Engineer: The target is a ParB/Sulfiredoxin domain-containing protein from a Betaproteobacteria bacterium: MRLERIRCTDISPDPRGGRYQSQQSDALADSIRLHGVLRPVLLRASSDGYVIVHGERRWRAAQSLGLEAIPALIVQDFPRSA

The starting nanobody, numbered sequentially along its chain, is: QVQLVETGGGLVQAGGSLRLSCAASGNTFSIYEMGWFRQAPGKQRELVAAIFPNLPPAYADSVKGRFTISRDNTKGSVYLQMNSLKPEDTAVYYCAAAKDDPDSPTYDYWGRGTQVTVSS

Modelled complex:
């Protein structure tokens, strides 16, 4: 597992995830404007980039605020895709 | 409520070692993730190392192989062993903890920080 800054455009939502609940808060946006994203998102590597496992709110807030990249923990994979 | 207190900072010559400790008190059972951040003057805080219940520890590239994070599961305390210190490691080091909610957007608890100064 590695810690890297990953471009927001290289991240995609989990295709197996449930219904997305977007509750963006002004507090999250204010924290990101002031400090950047502090808590890394969790990503798994895939053939076409990275799929988000945890931190979708952070990722979407960072995108809407125009950040190029965010800190991420990358696991090599979870076993078996099929 | 959790309180975090860092100790172990100080002045050390390049090539030396320090061990930082983070004592946690209060409702430590709610803690999922703990980490060490550092902040040099004029820079943003950066995550140096993080420790998790169910994943390997993570390290920033700049410290990998030199720093080791560990946790005392009995006390919930976290340590940072810093070896082969360089002047660029000079910073205030902060202990941080996040609740048992992987979707929580930030670290919920922060210590006051401890100064580490590495002289050449």
């Amino acid at each position: 597992m590695r810690l890297e800054r990953i471009r927001c455009t290289d991240i995609s939502p989990d295709p197996r995830g449930g219904r997305y609940q977007s509750q963006q808060s002004d507090a999250l946006a204010d924290s990101i404007r002031l400090h950047g994203v502090l808590r890394p998102v969790l990503l798994r590597a895939s053939s076409d980039g990275y799929v988000i496992v945890h931190g979708e709110r952070r990722w979407r807030a960072a995108q809407s605020l125009g950040l190029e990249a965010i800190p991420a923990l990358i696991v090599q994979d979870f076993p078996r895709s099929a | 409520q959790v309180q975090l207190v860092e100790t172990g900072g100080g002045l050390v010559q390049a090539g030396g070692s320090l061990r930082l400790s983070c004592a946690a008190s209060g409702n430590t059972f709610s803690i999922y993730e703990m980490g060490w951040f550092r902040q040099a003057p004029g820079k943003q805080r950066e995550l140096v190392a993080a420790i998790f219940p169910n994943l390997p520890p993570a390290y920033a590239d700049s410290v990998k192989g030199r720093f080791t994070i560990s946790r005392d599961n009995t006390k919930g305390s976290v340590y940072l062993q810093m070896n082969s210190l360089k002047p660029e490691d000079t910073a205030v080091y902060y202990c941080a903890a996040a609740k048992d909610d992987p979707d929580s957007p930030t670290y919920d608890y922060w210590g006051r920080g401890t100064q580490v100064t590495v002289s050449s």

Where do they meet?

Analyst: The target offers a hydrophobic patch around M1, L3, L42 and L73, a loop carrying L38, R39 and P40, and helical residues including L28 and R58. The nanobody's CDR2 covers M1 and L73, its framework meets L3, L38 and P40, and CDR3 runs past R39 toward H54 and R58. All structures and binding effects here are model predictions, and experiments could disagree.

Engineer: What do the nanobody mutations D100R and P105W do in CDR3? D100 has no lasting contact, while P105 rests against the target's L28 and R58.

Analyst: Predicted affinity is higher, and this becomes the working design. W105 keeps those neighbors and adds A27 and S31, while R100 stays off the target. The broad ring plausibly covers more of the helix, but either mutation could be responsible.

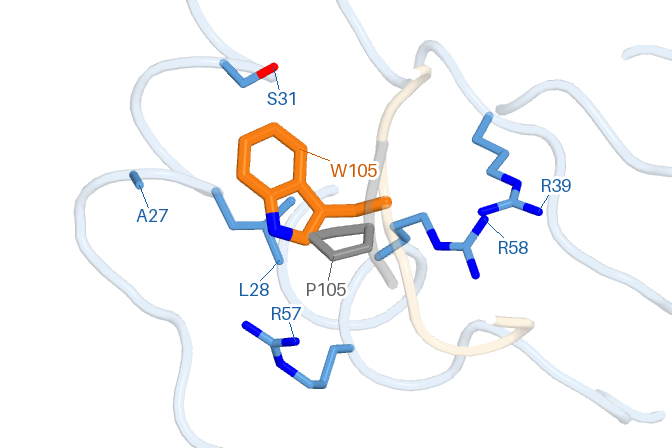
P105W near the target's A27, L28, S31 and R58, with the old side chain gray, the new one orange and target residues blue. These views use one predicted model apiece and draw its polar contacts as dashes; the text counts only contacts that most of the models share.

Engineer: What about T106E? That CDR3 threonine only grazes the target's L38 and R39.

Analyst: The mutation is computed to be unfavorable. E106 hydrogen-bonds to the backbone of both residues and lies against L38, but the binder's S104 loses its backbone bond to R58. Pulling a carboxylate out of water may cost more than the new bonds return.

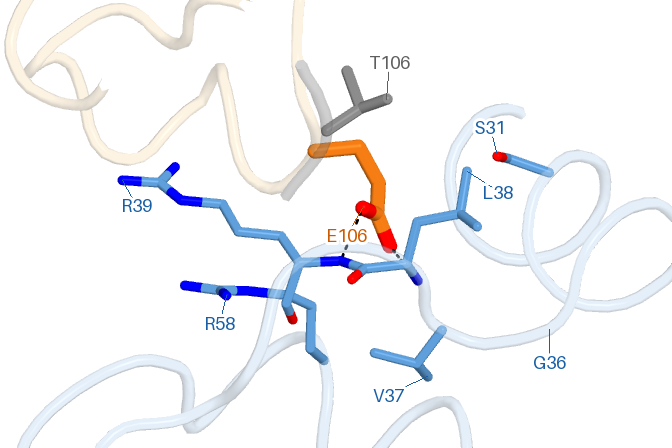
T106E beside the target's L38 and R39.

Engineer: Suppose we combine F52R and Y107E. In CDR2, F52 covers the target's M1 and L73, and in CDR3, Y107 leans on R39.

Analyst: This variant is far less likely to bind, by the model, and it has no reliable placement on the target. Swapping aromatic rings for charges probably removes useful packing, though the effects can't be separated.

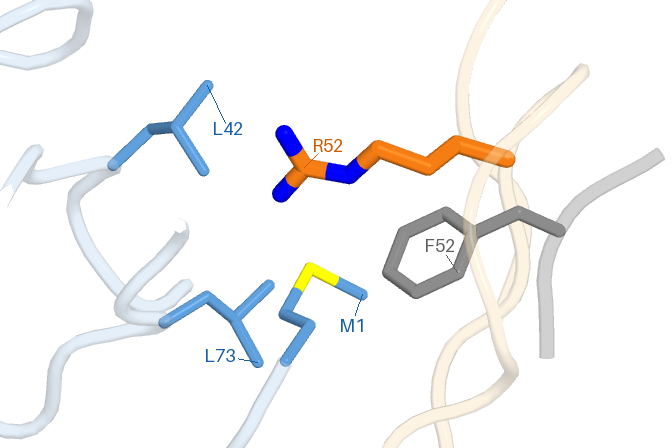
F52R with the target's M1, L42 and L73.

Engineer: And P102S? This CDR3 proline touches the target's H54, and its backbone hydrogen-bonds to R58.

Analyst: It is predicted to weaken binding sharply, again leaving the binding geometry uncertain. A small polar serine may supply too little nonpolar surface beside H54.

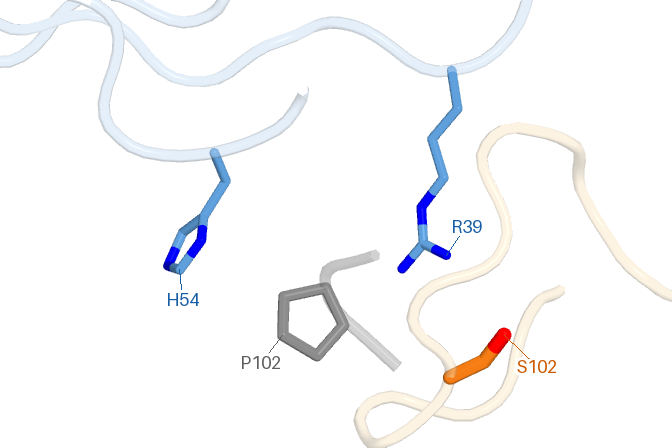
P102S laid onto the earlier design's pose, near the target's R39 and H54.

Engineer: What if F52R comes with P102L, replacing the ring over M1 and L73 and the proline at H54?

Analyst: Predicted affinity is lower, so the working design stands. L102 preserves the H54 contact and the backbone bond to R58, whereas R52 leaves M1 and only brushes L73. I suspect the charge suits that hydrophobic patch poorly, but neither mutation is isolated.

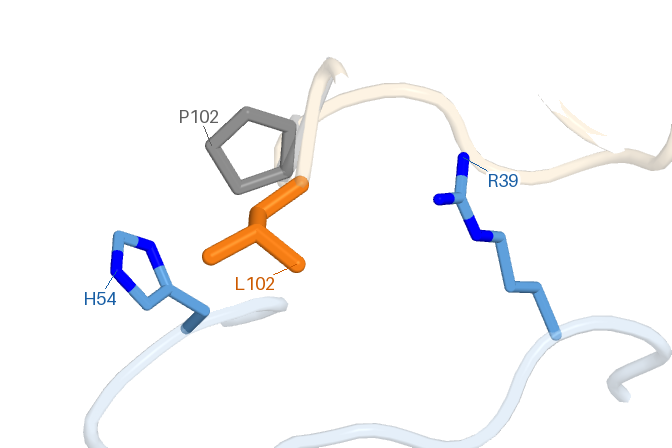
P102L near the target's R39 and H54.

Engineer: How does D101G fare? This CDR3 aspartate makes a backbone hydrogen bond to the target's R39.

Analyst: It is computed to be favorable and joins the working design. G101 holds no lasting contact, P102 comes away from H54 and R58, and Y107 gains L38. Those contacts don't explain the gain, though glycine may relieve strain in the loop.

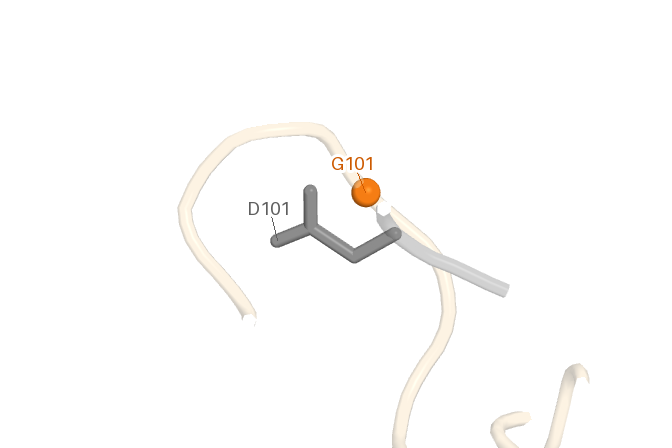
D101G, with no target residue close enough to be drawn.

Engineer: Take F29S in CDR1 together with P102L. Neither old residue now has a consistent hold on the target.

Analyst: Predicted affinity is essentially unchanged, and neither is kept. S29 makes no lasting contact, while L102 meets the target's L42 and H54 and forms a backbone bond to R58. The binder's R100 and G101 gain backbone bonds to R39, but A98 loses R39 and Y107 loses L38, so the changes may cancel.

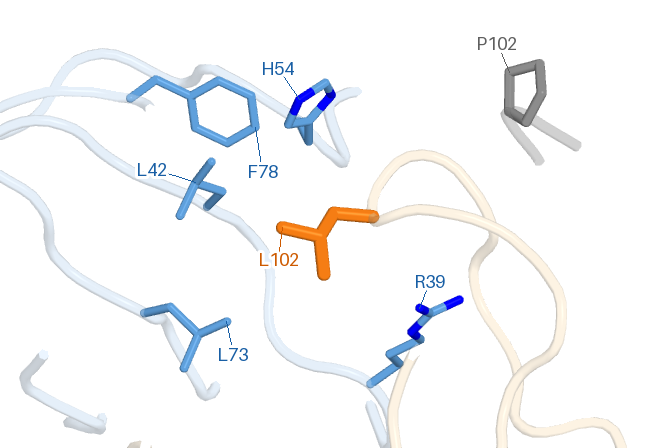
P102L near the target's L42, H54 and L73, with the old binder laid onto the new pose.

Engineer: What happens with Y107W, where the tyrosine lies against the target's L38 and R39?

Analyst: The variant is less likely to bind, by the model. W107 retains both contacts and adds a hydrogen bond to the L38 backbone. That leaves the decline unexplained, although the larger ring may fit less comfortably.

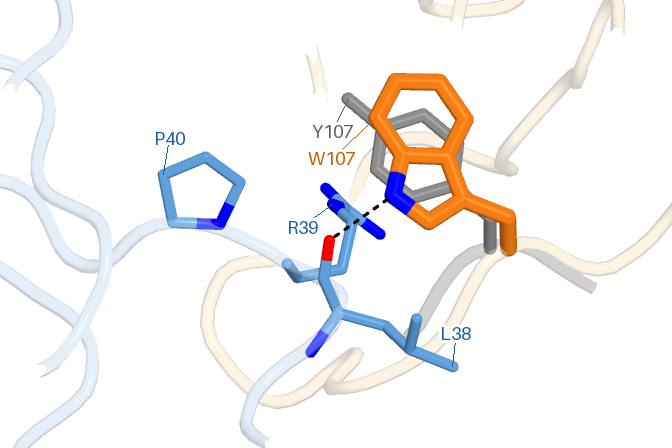
Y107W beside the target's L38, R39 and P40.

Engineer: How about P53T in CDR2 with P102L? Both prolines lack persistent target contacts in the working design.

Analyst: The pair is predicted to strengthen binding, and both are carried forward. T53 stays off the target. L102 nestles against L42, H54 and now L73, with its backbone bonded to R58. The binder's R100 and G101 gain backbone bonds to R39, and S104 gains one to R58. Leucine seems to suit this largely hydrophobic spot, but it brings no net gain alongside F29S, so its partner mutation may matter too.

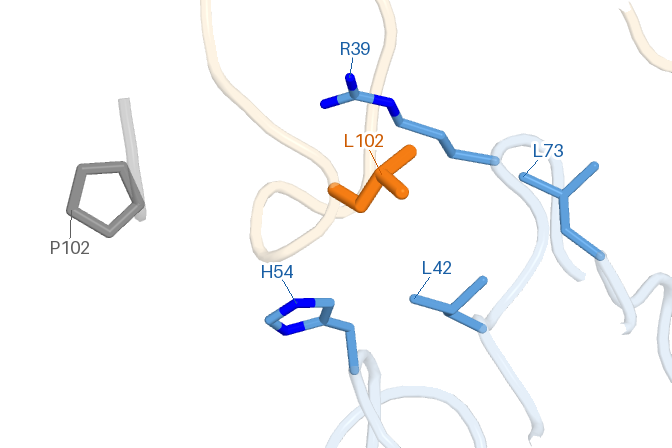
P102L among the target's R39, L42, H54 and L73, with the old binder laid onto the new pose.

Engineer: Consider G101Y with S104E. Both CDR3 residues make backbone hydrogen bonds to the target's R39, and S104 also makes one to R58.

Analyst: Predicted affinity is much lower. Y101 loses its bond and merely skims R39, L42 and L73. E104 keeps the bond to R39 but not to R58, and L102 slips off L73. Either larger side chain could be displacing the loop.

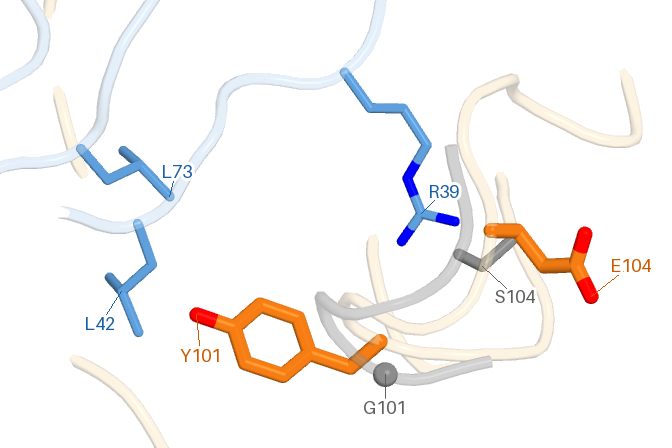
S104E and G101Y near the target's R39, L42 and L73.

Engineer: What does T106E do in the present working design, where the threonine just brushes the target's R39?

Analyst: It is computed to be strongly unfavorable. E106 again touches L38 and bonds to the backbone of L38 and R39, while L102 loses L73. The binder's D61 moves away from the target's like-charged E4, but that doesn't rescue the variant. The long glutamate may draw CDR3 out of position.

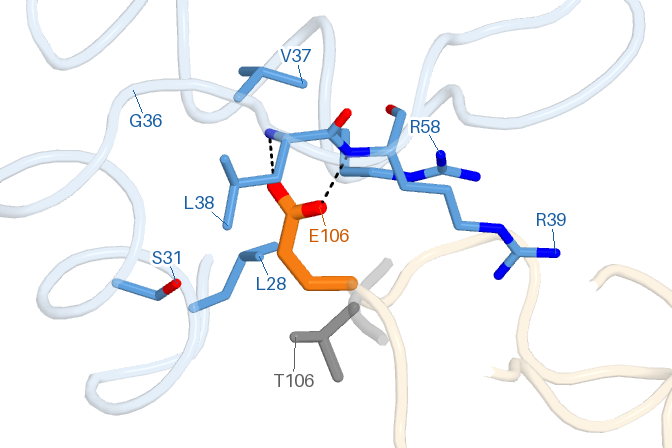
T106E alongside the target's G36, V37, L38 and R39.

Engineer: And P57T? That CDR2 proline has only a glancing contact with the target's M1.

Analyst: This is predicted to weaken binding. T57 is just as marginal, and although the binder's A58 gains M1, L102 loses L73. Proline's rigidity may help position the nanobody, but the local contacts say little.

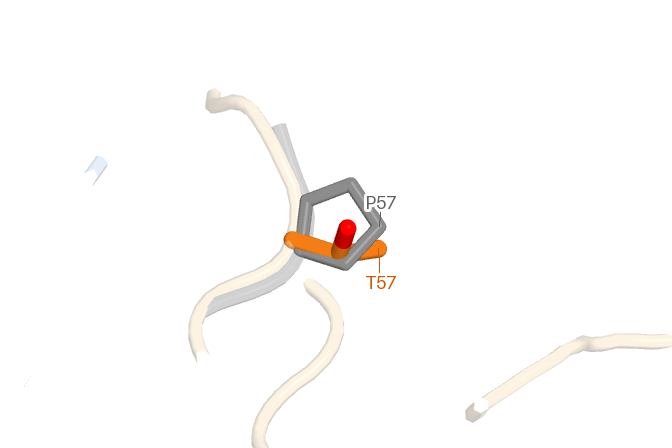
P57T, with no target residue near enough to be shown.

Engineer: What about L102F? The leucine sits against the target's L42, H54 and L73, with a backbone bond to R58.

Analyst: Predicted affinity is lower. F102 keeps all of those contacts, but the binder's R100 loses its backbone bond to R39. The rigid ring may be bulky enough to nudge the loop.

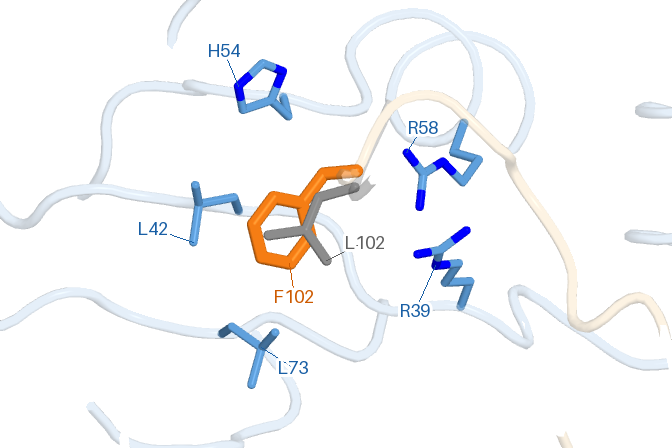
L102F among the target's L42, H54, R58 and L73.

Engineer: How does Y107R turn out, replacing the ring that rests on the target's R39?

Analyst: By the model, the variant is much less likely to bind, and no dependable arrangement of the complex emerges. Arginine gives up the aromatic face and would put a positive charge beside R39, either of which could hurt.

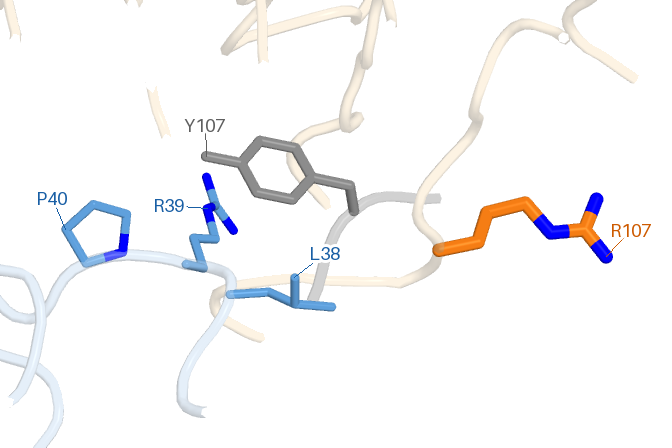
Y107R laid onto the earlier design's pose, near the target's L38, R39 and P40.

Engineer: Take P56T with Y59R in CDR2. P56 skims the target's M1, and Y59 shares a backbone-to-backbone hydrogen bond with L3.

Analyst: Together they are computed to be highly unfavorable. T56 still skims M1, but R59 loses the bond and only grazes the target's R2 and L3. The binder's L55 also leaves M1, and L102 leaves L42. Either mutation may unseat CDR2 from the target's strand, and new hydrogen bonds elsewhere don't compensate.

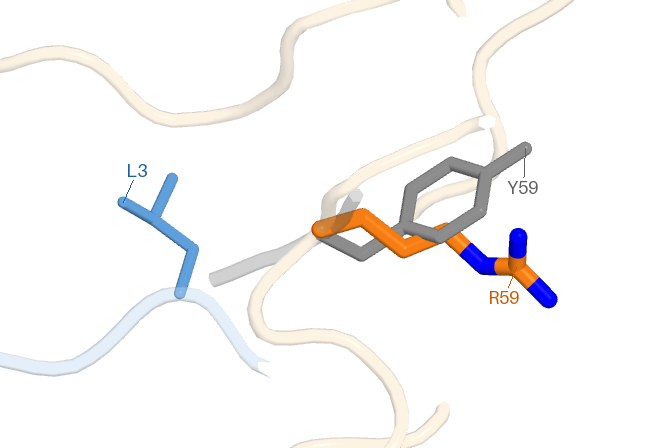
Y59R beside the target's L3.

Engineer: What about W105P with T106D? W105 spans the target's A27, L28, S31 and R58, while T106 lightly touches R39.

Analyst: Predicted affinity is about the same, so the working design stays. P105 keeps only L28 and R58, the short D106 remains at the edge of R39, and the binder's W110 loses L38. Either the tryptophan adds little here or the aspartate offsets its loss.

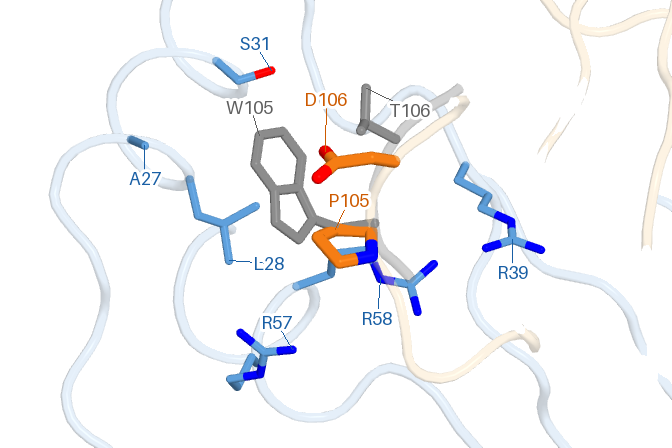
W105P and T106D near the target's A27, L28, S31, R39 and R58.

Engineer: Which design comes out best overall?

Analyst: The one carrying P53T, D100R, G101 from D101G, P102L and P105W. Its predicted affinity is far higher than the starting nanobody's, with moderate confidence in the interface. Its sequence is: QVQLVETGGGLVQAGGSLRLSCAASGNTFSIYEMGWFRQAPGKQRELVAAIFTNLPPAYADSVKGRFTISRDNTKGSVYLQMNSLKPEDTAVYYCAAAKRGLDSWTYDYWGRGTQVTVSS

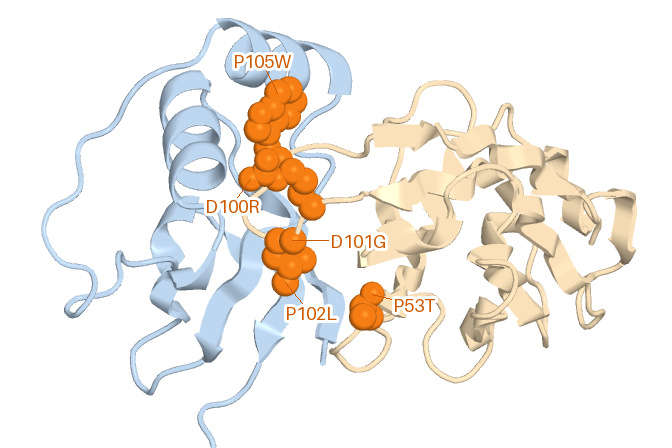
The whole final complex, with the target pale blue, the binder pale orange and side chains that differ from the start as orange spheres.

Engineer: So what does this target want from a binder?

Analyst: The predictions favor nonpolar cover for its hydrophobic patch, with the binder's F52 and L55 over M1 and a medium-sized leucine at 102 against L42, H54 and L73. Framework residues F37, L47 and W110 cover the target's L3, L38 and P40, while Y59 pairs with the L3 backbone.

Around the target's R39, they favor a salt bridge from E33, tyrosine at 107 and backbone hydrogen bonds from CDR3, with small residues at 101 and 104. Tryptophan at 105 covers the helix, though proline does as well when paired with D106.

They disfavor glutamate at 106, serine or phenylalanine at 102, tryptophan or arginine at 107, and threonine at 57. Arginine at 52 or 59 is suspect, though it appears only in combinations. Added hydrogen bonds alone don't ensure higher predicted affinity, especially when existing packing is lost.